Client: How does an antibody grip a loop-rich surface where acidic side chains, which water already satisfies, lie among aromatic and aliphatic ones? My target is a DUF551 domain-containing protein from Pseudomonadaceae, and my binder is an antibody Fv.

Target sequence: MSEWISVETALPSDEEGTVAVLTKENDVLTAWATYWSGARSDFACWTFPHPDDDDSVVTHWCRLPPLPKA

Starting binder: VH: EVQLVQSGGGLVQPGRSLRLSCTASGFTFSVFSMSWVRQAPGKGLEWVGFIRTKEDGYTTEYAASVKGRFTISRDDSKSIAYLQMNSLKTEDTAVYYCTRNISGRSYWGQGTLVTVSS VL: DVVMTQSPLSLPVTPGEPASISCRSSQSFRLDDRHEMLDWYLQKPGQSPQLLIYLGSKRASGVPDRFSGSGSGTDFTLKISRVEAEDVGVYYCMQTDESGRRTFGPGTKVDIK

Consultant: Burying a charged group costs hydration, which polar partners must repay, while nonpolar patches call for matching shapes. Every structure and binding change here is computed, not measured. H: and L: mark the binder's heavy and light chains, unprefixed residues are the target's, and numbering is sequential along each chain. Each mutant is built on, and compared with, the best design so far.

Client: Tell me plainly whether H:Y107F with L:S61G helps or harms binding.

Consultant: It harms predicted binding. H:Y107, in CDR-H3, hydrogen-bonds to E8 and rests against it; phenylalanine lacks the hydroxyl and keeps neither contact. L:G61 loses serine's faint touch on V57, and hydrogen bonds to W46 and F48 disappear elsewhere. Depriving E8 of a donor plausibly contributes.

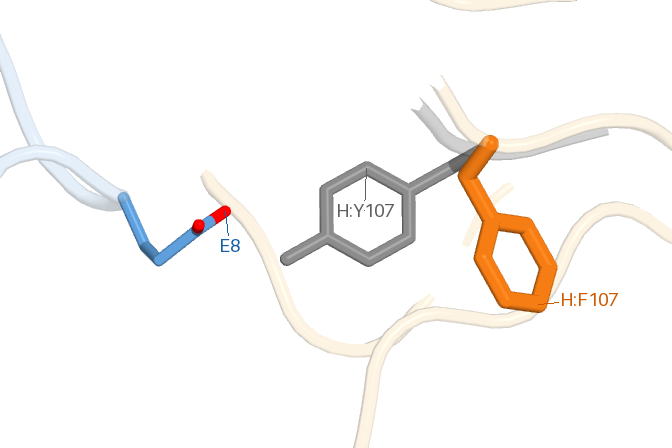
H:Y107F beside E8, with the old side chain gray, the new one orange and target residues blue. Here and below, any dashes link polar atoms that lie close in one sampled model; the discussion ignores those that don't recur across predictions.

Client: I'm deciding whether to order H:V31I with H:S103G. Better or worse?

Consultant: Neither; predicted binding is about the same. The larger H:I31, in CDR-H1, settles against A10, while H:G103 gives up serine's hydrogen bond to W46 and most of its contact with F43. These may offset each other. The starting design stays.

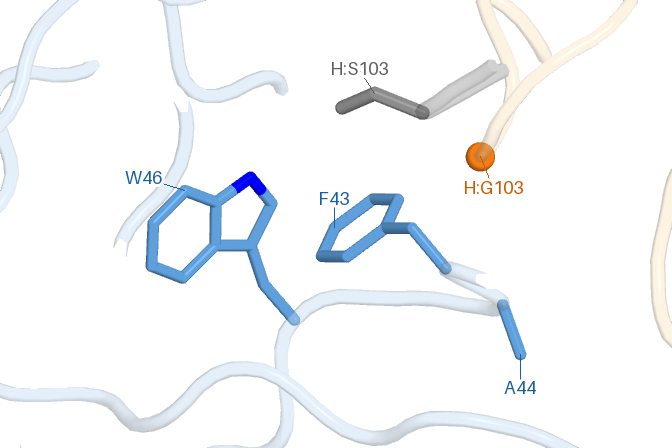
H:S103G with F43, A44 and W46.

Client: True or false: H:V31I, H:S33K, H:R105H and L:K58R together weaken binding.

Consultant: False; predicted binding strengthens, and all four carry forward. H:K33 trades a hydrogen bond to S41 for a salt bridge with D42. L:R58, in CDR-L2, keeps the D54 salt bridge, and its broad guanidinium reaches the W46 backbone. H:I31 again meets A10. H:H105 keeps the bond to the V58 backbone but surrenders V7 contact and an E8 salt bridge. Better pairing around D42 and D54 may outweigh that, though no change is isolated.

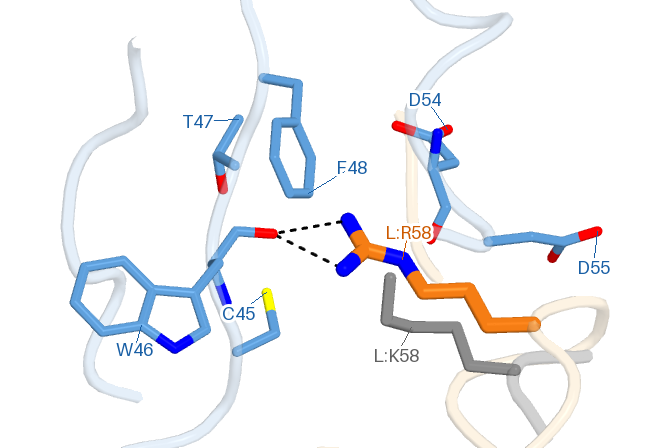
L:K58R with C45, W46, T47, F48, D54 and D55.

Client: Can H:D56R, H:R100F, H:H105G and L:L55I be regarded as beneficial?

Consultant: No, the set is predicted to be highly detrimental. H:F100 forfeits the salt bridge with E8, and H:G105 the bond to V58. In CDR-H2, H:R56 retains backbone hydrogen bonds but loses aspartate's bond to the S41 side chain and brings positive charge beside R40. L:I55 still contacts C45. The lost polar partners seem the likeliest cause.

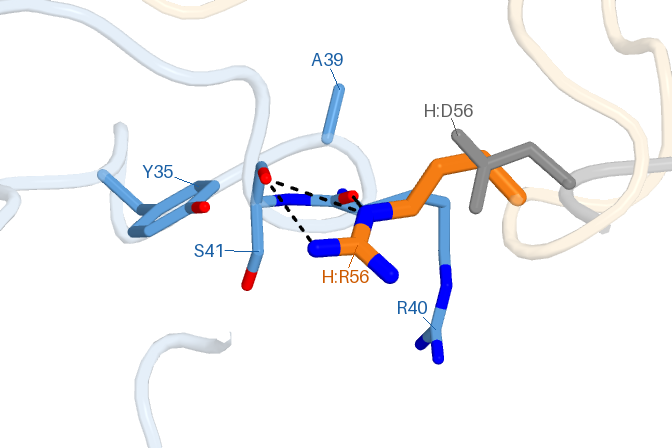
H:D56R with Y35, A39, R40 and S41.

Client: Stronger or weaker for H:R52E, H:S103D, L:S57Y and L:S99E?

Consultant: Weaker, by prediction. H:R52 forms a salt bridge with D42; glutamate bonds to S41 instead and puts like charges together. H:D103 adds contact with W46, L:Y57 hydrogen-bonds to D54, and L:E99 loses a marginal touch on W36. Repulsion at D42 probably outweighs the additions.

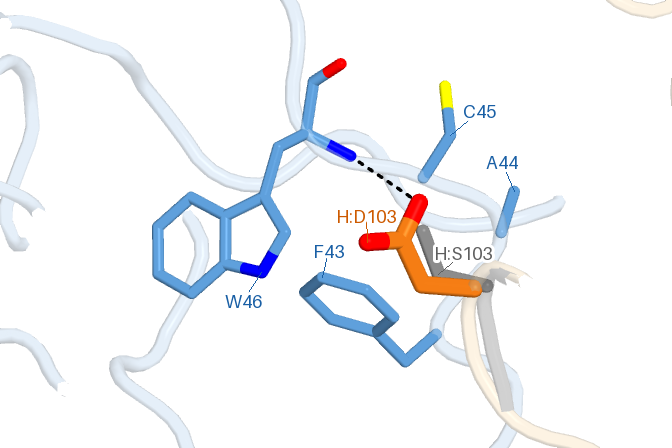
H:S103D with F43, A44, C45 and W46.

Client: What's the likely effect of H:F32R, H:T53L, H:R100K and L:D32T?

Consultant: Likely a large loss in predicted binding, with no reliable placement of the binder, so new contacts are unknown. Beforehand, H:F32 lies against E8 and L11, H:T53 meets S41, H:R100 pairs with E8, and L:D32 grazes T34. Putting a charge beside greasy L11 could be costly, but that is conjecture.

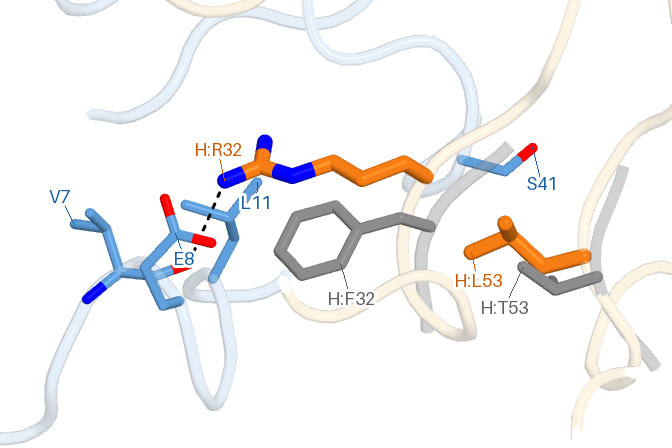
H:F32R and H:T53L with V7, E8, L11 and S41.

Client: Does L:E36D with L:R102E help or harm?

Consultant: It helps predicted binding, and both are kept. Neither position, in CDR-L1 and CDR-L3 respectively, holds a steady target contact before or after. Elsewhere, L:F29 and the L:D97 backbone engage W36 and L:H35 bonds to D54, while contacts with S41 and F48 lapse. The loops may settle differently; direct contacts don't explain the gain.

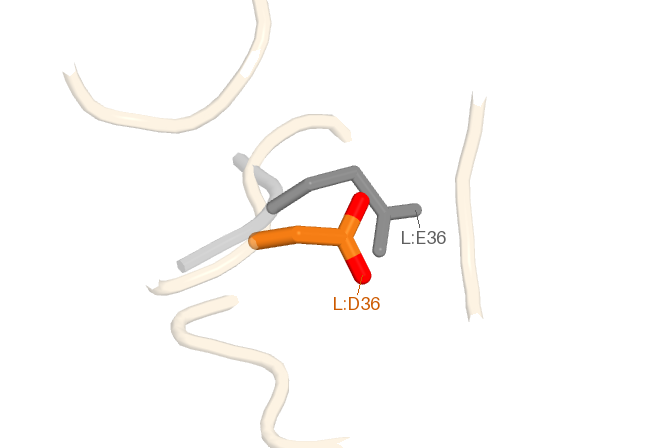
L:E36D, with no target residue close enough to draw.

Client: Would an order of H:F27R, H:I31L, H:S103A and L:Y54D get me a better or worse binder?

Consultant: Far worse, in the prediction. H:F27 covers E8, whereas arginine makes no steady contact despite its complementary charge. Neighboring H:T28 loses its hydrogen bonds to the E8 and T9 backbone. Framework L:D54 loses tyrosine's light touch on A44 and C45, while H:L31 and H:A103 preserve their contacts. I suspect a dislodged CDR-H1.

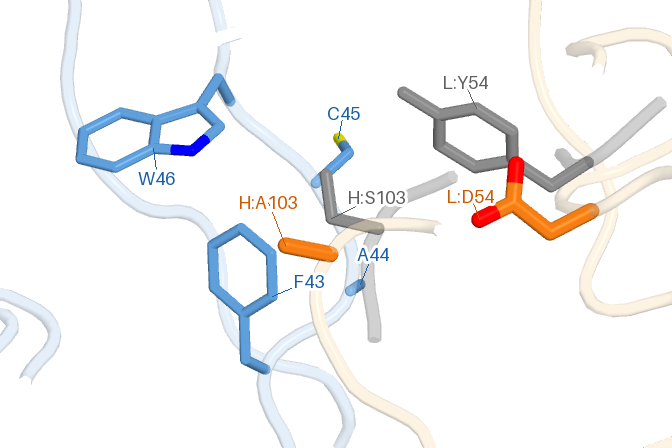
H:S103A and L:Y54D with F43, A44, C45 and W46.

Client: True or false: H:F27P, H:K33L and H:R52H make a weaker binder.

Consultant: True, it is predicted to be much weaker. Both salt bridges to D42 go: H:L33 merely brushes it, and H:H52 offers just a hydrogen bond. H:P27 hardly reaches E8, and H:T28 loses its backbone bond there. D42 appears to prefer full positive charges, though the proline may share the blame.

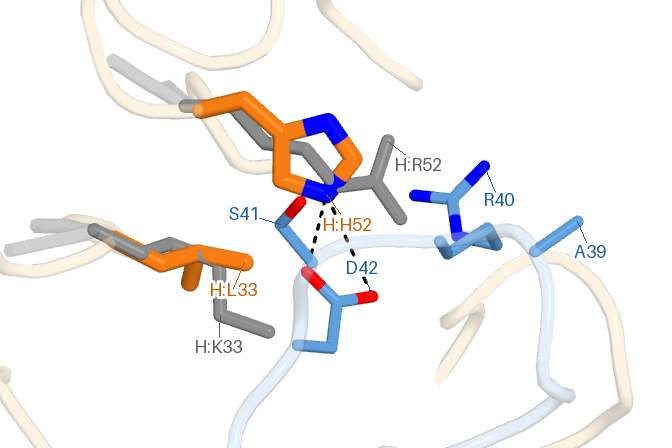
H:R52H and H:K33L with A39, R40, S41 and D42.

Client: Would you call H:K33L, H:S103G, H:H105D and L:G56A beneficial?

Consultant: No, the computed effect is detrimental. H:L33 again abandons the D42 salt bridge, and H:D56 now sits close to that like charge. H:D105 loses the V58 bond and places an acid near E8. H:G103 loosens contact with F43, and L:A56, like glycine, makes no steady contact. Repulsion at both acids is a reasonable explanation.

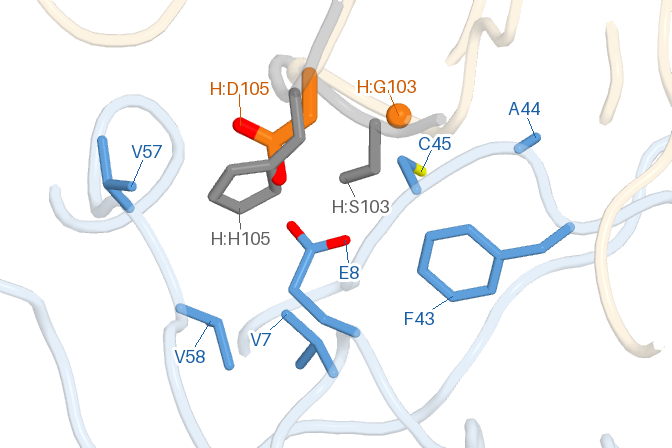
H:H105D and H:S103G with V7, E8, F43, A44, C45, V57 and V58.

Client: Pick a word for H:S103G, H:G104A and L:G100V: stronger or weaker?

Consultant: Stronger, as modelled, and all three carry forward. H:A104 puts a methyl against V57, where glycine has no steady contact, and L:V100 turns a glancing touch on W36 into real packing. H:G103 eases away from F43, and H:I102 shifts from L11 and F43 to V7. Since H:S103G also appears in neutral and losing mutants, the added nonpolar contacts seem the better explanation.

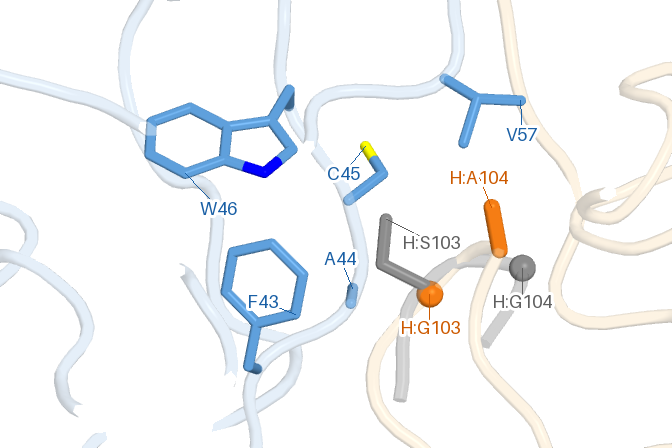
H:S103G and H:G104A with F43, A44, C45, W46 and V57.

Client: What should I expect from H:F27Q, H:R100T and H:I102L?

Consultant: An expected loss in binding. E8 loses both its aromatic cover and its salt bridge, although H:Y107 bonds to it again. H:L102 only skims V7, where isoleucine fits closely, and H:T28 lets go of E8 and T9. The hold on this target loop apparently loosens at several points.

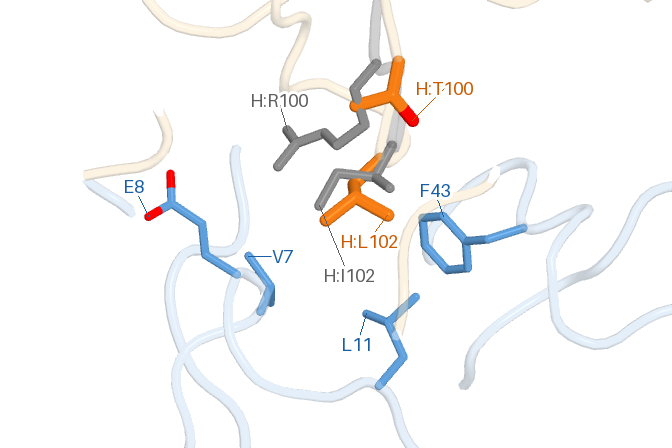
H:I102L and H:R100T with V7, E8, L11 and F43.

Client: Plainly, do H:T28I, H:I31S, L:L31Y and L:S61L help or harm?

Consultant: They harm modelled binding. Without hydroxyls, H:I28 loses the bond to the T9 backbone and L:L61 the bond to K24. H:S31 picks up the T9 bond but leaves A10. The bulkier L:Y31 keeps T34 and W36 yet misses A44, and L:F29 leaves W36. These small losses may add up.

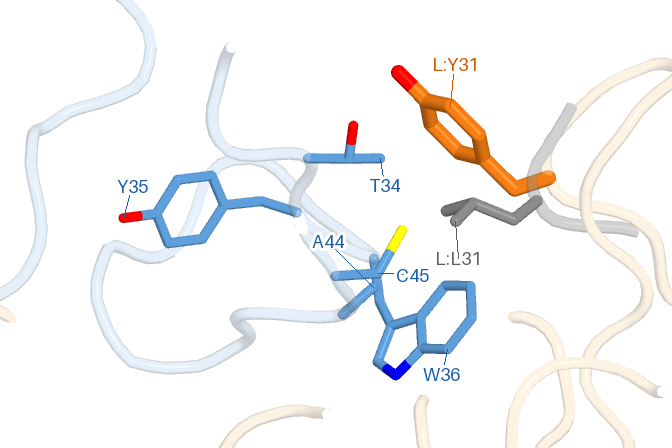
L:L31Y with T34, Y35, W36, A44 and C45.

Client: Before I order H:D56L, H:I102T and L:R58H, is that mutant better or worse?

Consultant: Much worse; predicted binding drops sharply. H:L56 cannot replace aspartate's hydrogen bonds to R40 and S41. The shorter, mostly neutral L:H58 bonds to D55 but loses the D54 salt bridge and its contacts with C45 and W46. H:T102 trades V7 for F43. Disrupting both polar networks probably accounts for much of the drop.

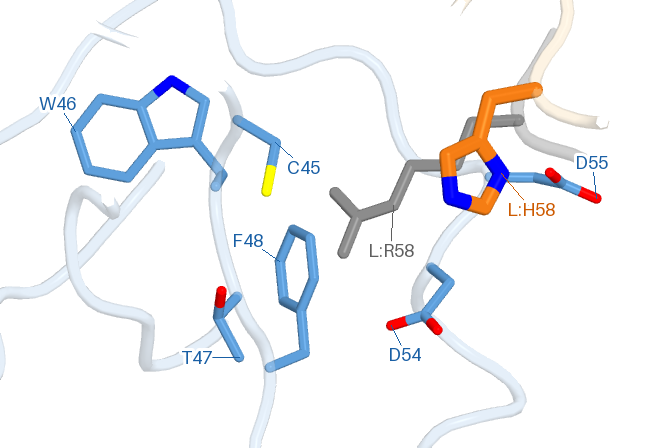
L:R58H with C45, W46, T47, F48, D54 and D55.

Client: True or false: H:F27L with L:R59P weakens binding.

Consultant: False; predicted binding barely shifts, and the best design so far stands. H:L27 only grazes E8, but H:T28 keeps its bonds. L:P59 still rests on D55 while losing the salt bridge and backbone hydrogen bond. That pairing may be worth little, perhaps because water competes for it.

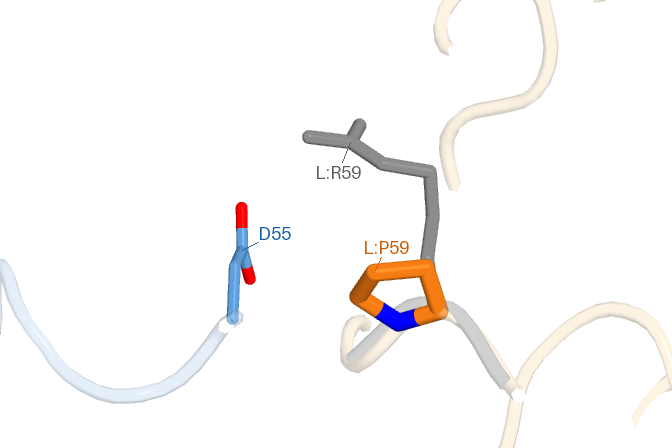
L:R59P with D55.

Client: Can H:I31L, H:R52I, L:Y54Q and L:D97N be considered beneficial?

Consultant: No, they are predicted to be severely detrimental. H:I52 exchanges the D42 salt bridge and A39 contact for packing against S41, and CDR-H3 slips off V7 and V57. H:L31 keeps A10, L:N97 keeps its backbone bond to W36, and L:Q54 gains one to A44. Losing arginine is my leading suspect, though L:Y54 is also replaced in another heavy loser.

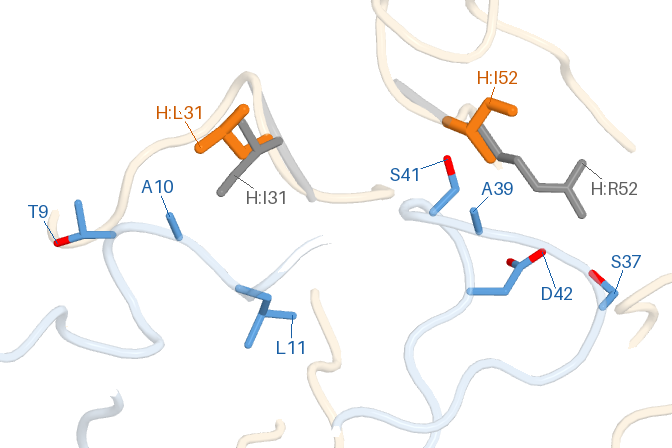
H:R52I and H:I31L with T9, A10, L11, S37, A39, S41 and D42.

Client: Which design is best overall?

Consultant: The one carrying H:V31I, H:S33K, H:S103G, H:G104A, H:R105H, L:E36D, L:K58R, L:G100V and L:R102E. It is predicted to bind far better than the start, with a confidently modelled interface.

Final binder: VH: EVQLVQSGGGLVQPGRSLRLSCTASGFTFSIFKMSWVRQAPGKGLEWVGFIRTKEDGYTTEYAASVKGRFTISRDDSKSIAYLQMNSLKTEDTAVYYCTRNIGAHSYWGQGTLVTVSS VL: DVVMTQSPLSLPVTPGEPASISCRSSQSFRLDDRHDMLDWYLQKPGQSPQLLIYLGSRRASGVPDRFSGSGSGTDFTLKISRVEAEDVGVYYCMQTDESVRETFGPGTKVDIK

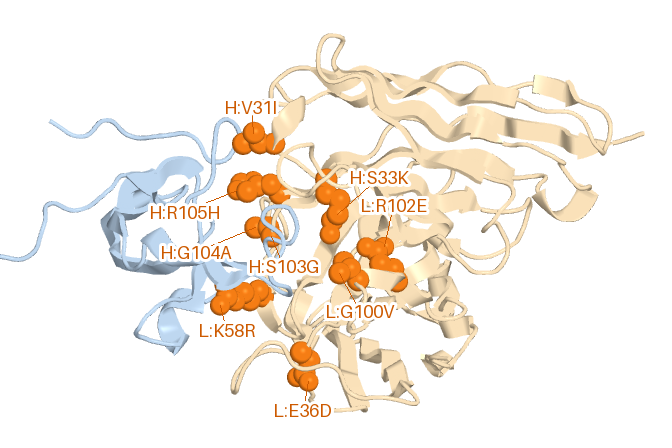
The final complex, target pale blue and binder pale orange, with side chains that differ from the start as orange spheres.

Client: So what does this target want?

Consultant: The changes come in groups, so single positions remain inferences. The predictions favor positive partners for its acids: H:R100 at E8, H:K33 and H:R52 at D42, and L:R58 at D54. The R40–S41 loop suits acidic H:E55 and hydrogen-bonding H:D56, while H:T28 and H:H105 supply hydrogen bonds to the target's backbone.

They also favor fitted nonpolar side chains: H:F27 and H:F32 around E8 and L11, H:I31 at A10, H:I102 at V7, H:A104 at V57, and L:F29, L:L31 and L:V100 around W36. H:103 and L:59 look more forgiving. They disfavor acids facing E8 or D42, greasy replacements for the key charged residues, and anything that pulls CDR-H1 off the E8–T9 backbone.